# Substitutions in a minibinder against CheW

The target was the chemotaxis protein CheW from Endozoicomonadaceae.

Target sequence: MIDSIVSVKEIKSLLIPMQQIPLLLPLACLAEVIEYLRPNDITDNGDWYLGTFDWRGMTIPLVSFERFNKNQITEYTATAKIAIMNKTSETSKYGFYGLVIQGVPQSLVLTRGDINPSNDDLGPGEVSRIIVRELSAVIPDLEDLEEHLSAF

Starting binder: MEAIDRLIEILEKDRERARKTGENTKEYIFIPMFLMALRRIRIRPEEEGGELTEEDIEEILFYLSFFNDFFPDDEELEEVFRELAAA

Structure prediction before any mutation:
């Protein structure tokens, strides 16, 4: 039997639905997806920090990447979901945080042929924009988001 | 853990070089994705105690294999690959 390990140049990723343009994230960044719920500490500053909620016995923050990124979005409703994110920055105050998303993440196994440069300008919370199988996607600056989140 | 820290350092240098030159190849636009995965994987042992899992190492090796053609004969990356593959 011939093992073809070398022929597998693929990476597992998540395409996460958002209101405007989906996020592309490594599999390791996502812990769980739950149904949307309103946070305990709703603030009126119109900002990306939406408050806190309880998850598995922990109180963790809920954030909006779209507001952090200055995207034009509508108010979140019960049709949204929450992605429970594992922190990606060692210095982050929170081991987990919730990110508002707009549907069930799609697992993708990507090859190099699936990924191409985008001509779009980056938003303030983005590190890259790419074309994934003819779809525009955003790679978010999670390090920057988590740094700002650690102020709360 | 040393291998991951070295890999992160290598990729950070490549990303900075691309930023300075304005280079926009598919390899450089995807470096942030790789760094995000590496940093997440790097943190997990410190949070939970213990060591990298076989799944963590496999994910890193898949990213390295993905970039193999762009860094041929890179002695640092080859060394990192050997260390991780031996685990």
């Amino acid at each position: 039997m011939i093992d073809s390990i070398v022929s597998v140049k693929e990476i597992k990723s998540l395409l996460i639905p958002m209101q405007q343009i989906p996020l592309l994230l490594p599999l390791a960044c996502l812990a769980e997806v739950i149904e949307y719920l309103r946070p305990n500490d709703i603030t009126d500053n119109g900002d990306w920090y939406l408050g806190t909620f309880d998850w598995r016995g922990m109180t963790i923050p809920l954030v909006s990447f779209e507001r952090f990124n200055k995207n034009q979005i509508t108010e979140y409703t019960a049709t949204a979901k929450i992605a429970i994110m594992n922190k990606t920055s060692e210095t982050s105050k929170y081991g987990f945080y919730g990110l508002v998303i707009q549907g069930v993440p799609q697992s993708l196994v990507l090859t190099r042929g699936d990924i191409n440069p985008s001509n779009d300008d980056l938003g303030p919370g983005e590190v890259s924009r790419i074309i994934v199988r003819e779809l525009s996607a955003v790679i978010p600056d999670l390090e920057d988001l988590e740094e700002h989140l650690s102020a709360f | 853990m040393e291998a991951i820290d070295r890999l992160i350092e290598i990729l950070e240098k490549d990303r900075e070089r691309a930023r300075k030159t304005g280079e926009n190849t598919k390899e450089y636009i995807f470096i942030p994705m790789f760094l995000m995965a590496l940093r997440r994987i790097r943190i997990r042992p410190e949070e939970e105690g213990g060591e990298l899992t076989e799944e963590d190492i496999e994910e890193i090796l898949f990213y390295l294999s993905f970039f193999n053609d762009f860094f041929p004969d890179d002695e640092e990356l080859e060394e990192v690959f050997r260390e991780l593959a031996a685990a």

All structures were predicted, and each change in binding reflects how a model rated the variant's interface, not a measurement.

## Trial 1: Arg40His

In the binder's second helix, Arg40 lay against target Ala28 and Asn86 and hydrogen-bonded to the backbone of Lys87. With histidine, computed binding went down, and the starting design remained the parent. His40 kept the packing but lost the hydrogen bond, probably for lack of reach.

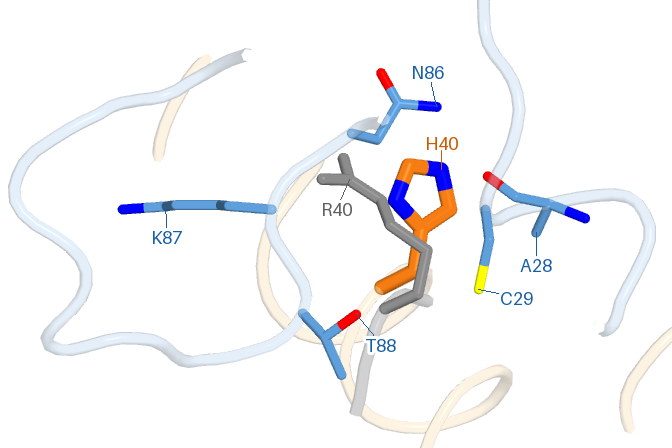
Arg40His near target Ala28, Asn86 and Lys87, with the old side chain gray, the new one orange and target residues blue. The close-ups each come from a single predicted structure, whose polar contacts are dashed; a bond that most other predictions lack is treated as absent in the text.

## Trial 2: Ile29Leu

Binder Ile29, in helix 2, touched target Pro117 and Ile130, and its backbone hydrogen-bonded to Ser128. Leucine left computed binding about level and was not kept. It lost Ile130 but retained the other contacts, suggesting some latitude in side-chain shape.

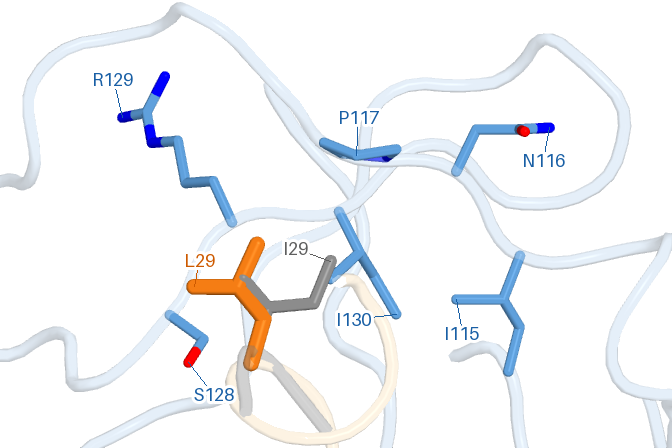
Ile29Leu beside target Pro117, Ser128 and Ile130.

## Trial 3: Ser65Tyr

Ser65, in binder helix 3, only grazed target Val8 and Lys9. The calculation showed no real preference for tyrosine, so serine stayed. The ring reached target Ile5 and Val6, but this extra hydrophobic contact apparently counted for little.

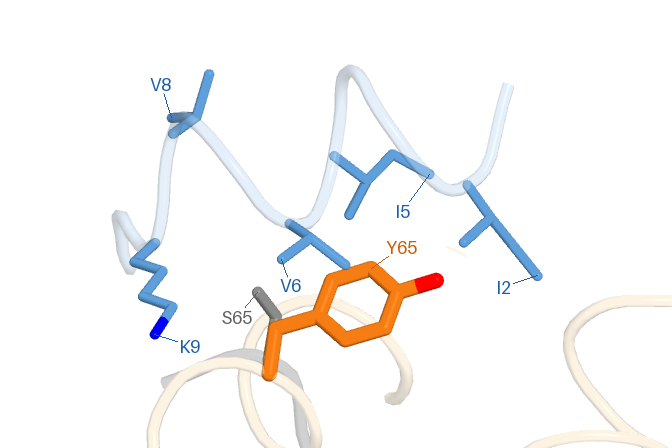
Ser65Tyr with target Ile5, Val6, Val8 and Lys9.

## Trial 4: Phe70Tyr

Phe70 of binder helix 3 rested on target Arg112. Adding a hydroxyl made little difference to computed binding, and the parent stood. Tyr70 had no steady target contact, so the original packing seemed dispensable.

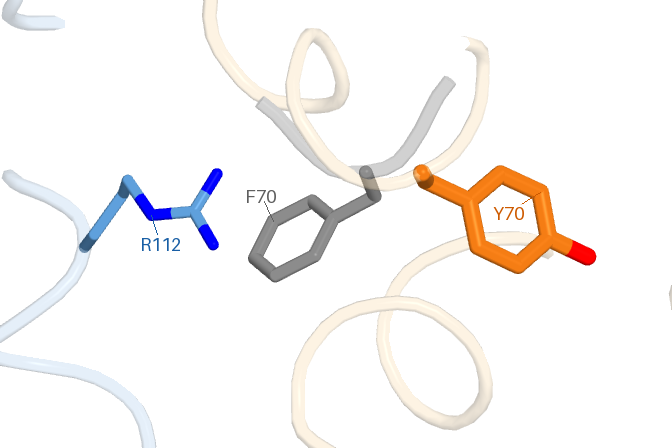
Phe70Tyr next to target Arg112.

## Trial 5: Glu46Asp and Asn68Asp

Binder Glu46, in helix 2, sat near the like-charged target Glu90, while Asn68, in helix 3, brushed target Lys9. Computed binding held steady, and neither substitution was retained. Asp46, shorter but still negative, made no lasting contact, and Asp68 only skimmed target Arg112.

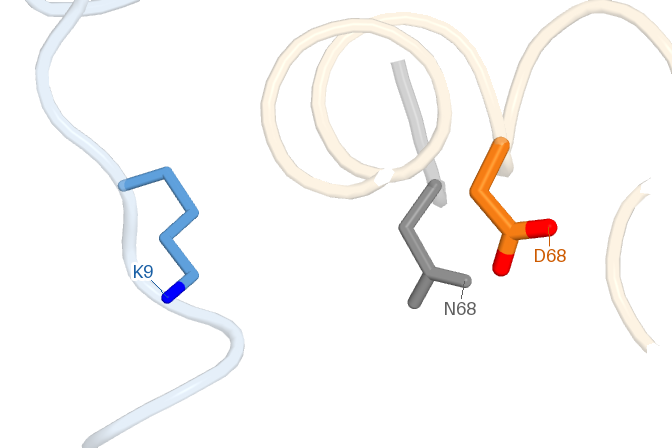
Asn68Asp near target Lys9.

## Trial 6: Ile43Pro and Phe66Ile

Ile43, in binder helix 2, lay along the target loop from Lys87 to Glu90. Phe66, in helix 3, touched target Ile11, Thr111, Arg112 and Ile115. The pair was disfavored by the calculation and discarded. The variant could not be placed reliably on the target. Proline may have disrupted the helix, or isoleucine may have covered less surface than the ring, but their effects could not be separated.

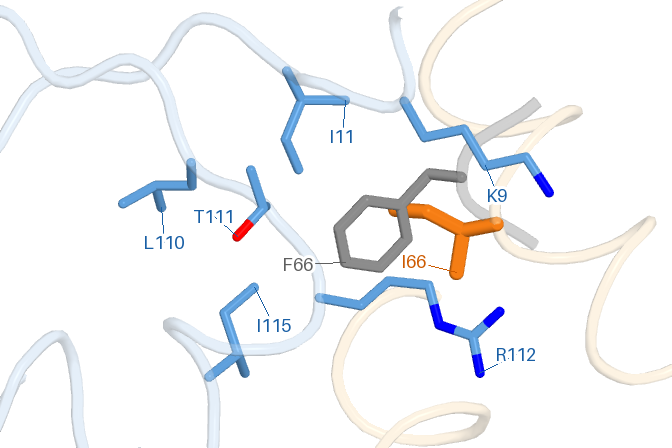
Phe66Ile, with the variant laid onto the parent's pose, among target Ile11, Thr111, Arg112 and Ile115.

## Trial 7: Met33Phe

From binder helix 2, Met33 contacted target Leu24, Leu25, Pro26 and Ile139. Computed binding went up with phenylalanine, and this variant became the parent. The ring kept the first three contacts and extended to target Ile11 and Ser13. A broad, rigid side chain probably filled this largely hydrophobic site better than flexible methionine.

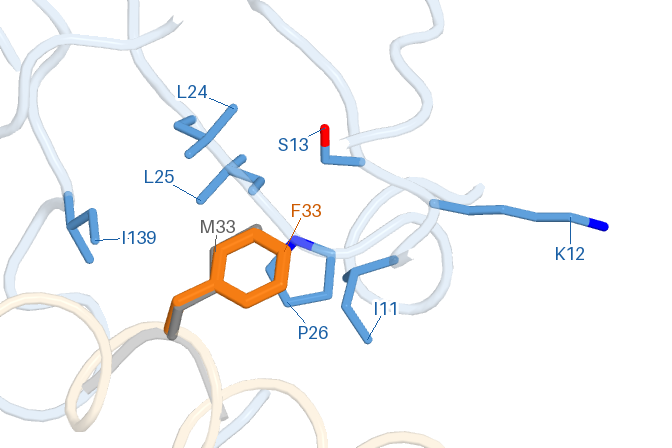
Met33Phe among target Ile11, Ser13, Leu24, Leu25, Pro26 and Ile139.

## Trial 8: Met36Ile and Phe62Asn

Binder Met36, in helix 2, touched target Leu25, Pro26 and Leu142, and Phe62, in helix 3, lay against target Glu10 and Ile11. The calculation favored the pair, and both were carried forward. Ile36 stayed on Pro26 and Leu142, while Asn62 exchanged packing for a hydrogen bond to the Glu10 backbone. A compact hydrophobe or a polar partner for the backbone could each have helped; neither was tested alone.

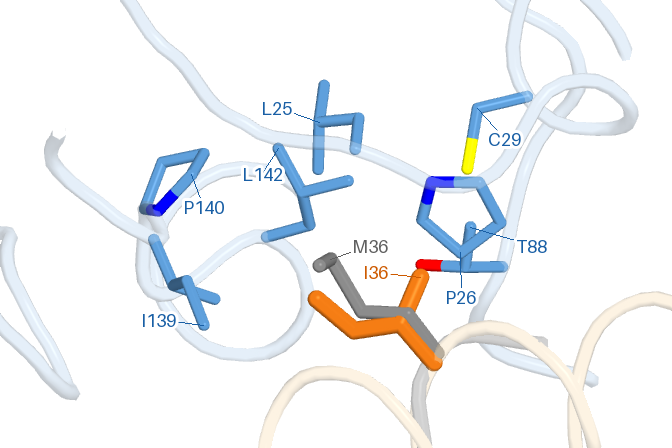
Met36Ile with target Leu25, Pro26 and Leu142.

## Trial 9: Thr25Tyr

Thr25, in a binder loop, made glancing contact with target Pro117. Computed binding was essentially unchanged with tyrosine, which was dropped. The ring found no steady partner, and nearby the binder gained one hydrogen bond to the target but lost another.

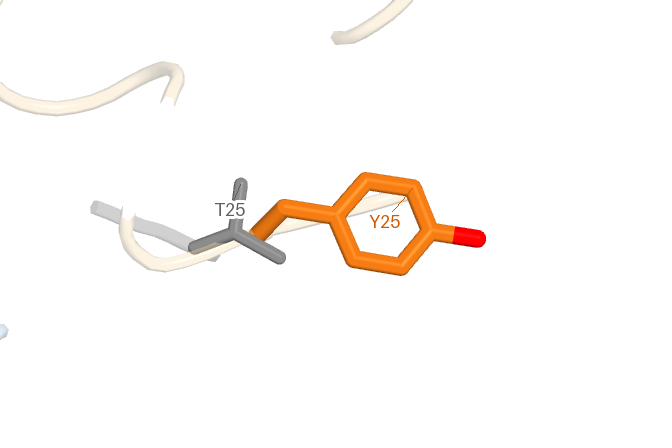
Thr25Tyr, with no target residue close enough to be drawn.

## Trial 10: Phe33Ser and Tyr63Glu

In the parent, Phe33 touched target Ile11, Ser13, Leu24 through Pro26, and Ile139. Binder Tyr63, in helix 3, also leaned on Ile11. Computed binding went down sharply, and the parent was kept. The binder shifted on the target, with Ser33 touching only Pro26 and Glu63 forming a salt bridge to target Lys9. New polar contacts apparently could not compensate for two lost aromatic rings. The result agreed with trial 7, although either substitution may have contributed.

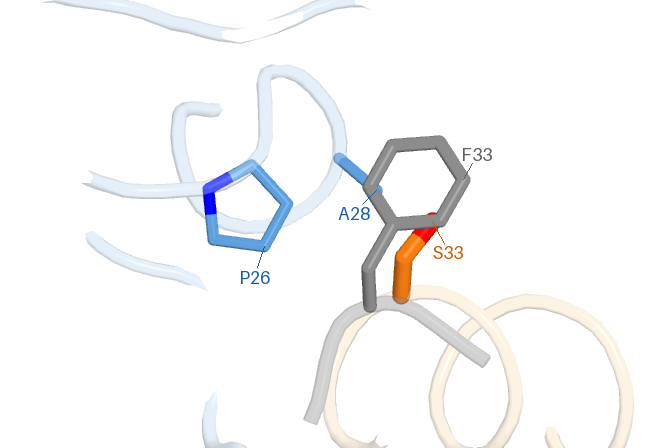
Phe33Ser, with the parent laid onto the new pose, near target Pro26 and Ala28.

## Trial 11: Ser65Trp

Binder Ser65 had only a marginal contact with target Lys9. Tryptophan was neither favored nor disfavored by the calculation and was set aside. It lay against target Val6 and Lys9 but, like tyrosine earlier, suggested that bulk here offered little.

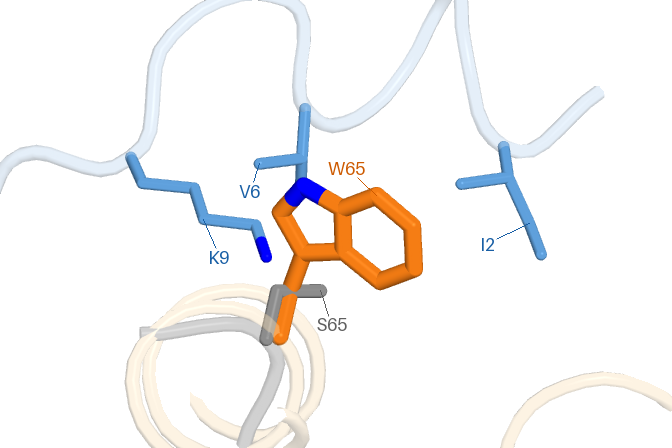
Ser65Trp beside target Ile2, Val6 and Lys9.

## Trial 12: Glu46Lys

Binder Glu46 still sat close to the negative charge of target Glu90. With lysine, computed binding went up, giving a new parent. Lys46 packed against Glu90 without forming a salt bridge itself, while bridges appeared from binder Arg39 to target Glu143 and from binder Glu47 to target Lys87. Reversing the charge probably suited this acidic neighbor, which would also explain why aspartate brought no gain in trial 5.

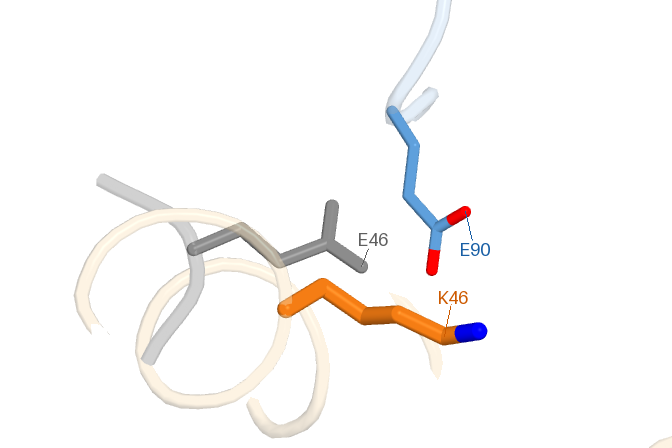
Glu46Lys next to target Glu90.

## Trial 13: Glu59Gln

Glu59, in binder helix 3, had no regular contact with the target. Removing its charge left computed binding much the same, and glutamate stayed. Gln59 likewise found no partner.

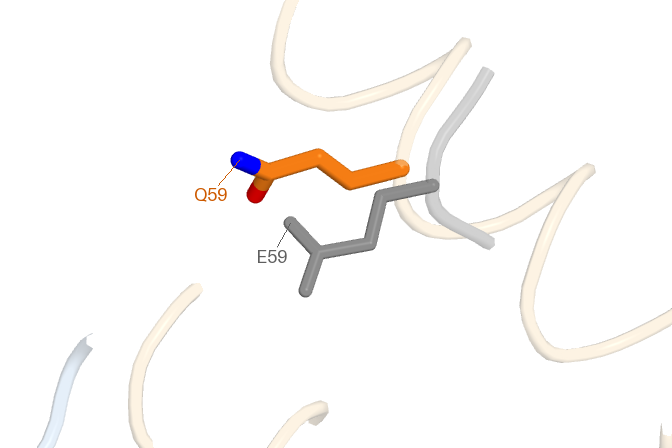
Glu59Gln, with no target residue near enough to be shown.

## Trial 14: Tyr28Phe and Phe81Tyr

Tyr28, in binder helix 2, made no steady target contact, whereas Phe81, in helix 4, touched target Ile2, Ile5 and Val6. The calculation was indifferent to the pair, and neither was adopted. Neither new ring engaged the target, suggesting that packing on its N-terminus mattered little.

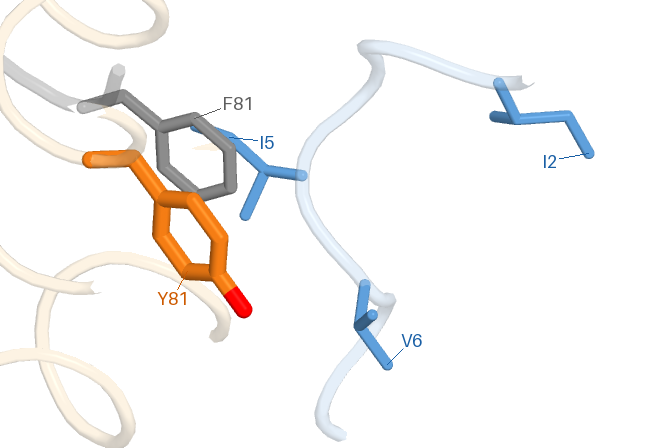
Phe81Tyr with target Ile2, Ile5 and Val6.

## Trial 15: Glu59Gln and Asp69Glu

Binder Glu59 lacked a target partner, while Asp69, in helix 3, formed a salt bridge with target Arg112. Computed binding hardly moved, leaving the parent in place. Gln59 remained unengaged, and the longer Glu69 traded the bridge for packing on Arg112 and a hydrogen bond to target Ser7. The bridge had also vanished without evident cost in trials 2 and 3, so it appeared optional.

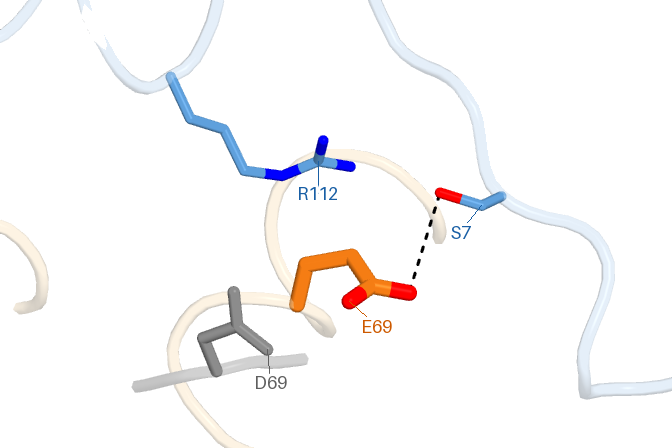
Asp69Glu near target Ser7 and Arg112.

## Trial 16: Phe66Arg and Leu77Lys

Binder Phe66 lay against target Ile11, Thr111, Arg112 and Ile115, while Leu77, in helix 4, had no steady target contact. Computed binding went down, and both substitutions were rejected. Arg66 retained only Ile11, and Lys77 stayed clear of the target. A positive side chain probably fitted poorly among isoleucines and beside Arg112, although Lys77 might also have unsettled the binder's fold.

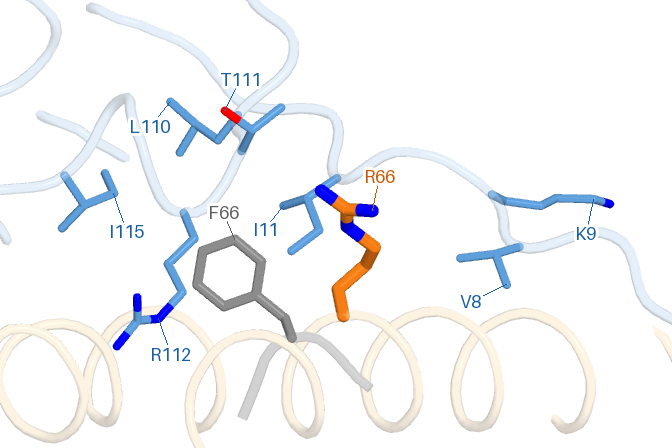
Phe66Arg among target Ile11, Thr111, Arg112 and Ile115.

## The final design

The best design came from trial 12 and carried Met33Phe, Met36Ile, Phe62Asn and Glu46Lys. Its computed binding was far above that of the starting design, and its interface was predicted with confidence.

Final binder: MEAIDRLIEILEKDRERARKTGENTKEYIFIPFFLIALRRIRIRPKEEGGELTEEDIEEILNYLSFFNDFFPDDEELEEVFRELAAA

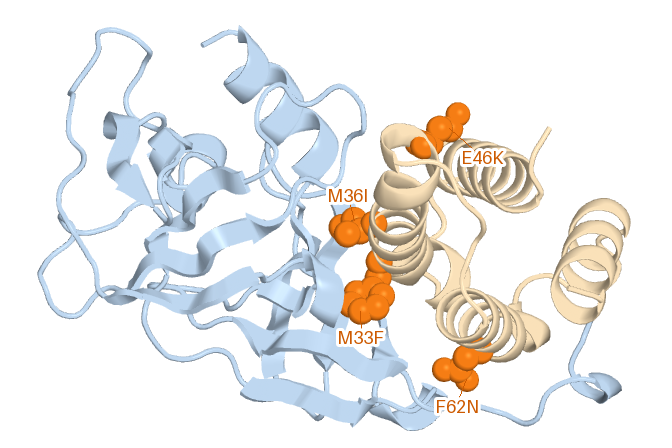
The final complex, with the target pale blue, the binder pale orange and the substituted side chains as orange spheres.

## What the target wants from a binder

The predictions favored a hydrophobic center built on binder helices 2 and 3. Position 33 did best with an aromatic ring spanning target Ile11 and Leu24 through Pro26. Around it, binder Phe30, Tyr63 and Phe66 also covered target Ile11, and Ile36 met target Pro26 and Leu142. Position 29 accepted either isoleucine or leucine against target Pro117.

At the edges, the calculation preferred a long arginine at binder position 40, reaching the target's Lys87 backbone, and a positive lysine at 46, beside target Glu90. Asparagine at 62, bonded to the target's Glu10 backbone, was favored together with Ile36.

The predictions argued against histidine at 40 and an acid at 46. On the evidence of paired substitutions only, they also discouraged polar residues at 33 and 63, proline at 43 and loss of the ring at 66. Added bulk at 25 or 65 and conservative changes at 28, 59, 69, 70 and 81 brought no computed gain.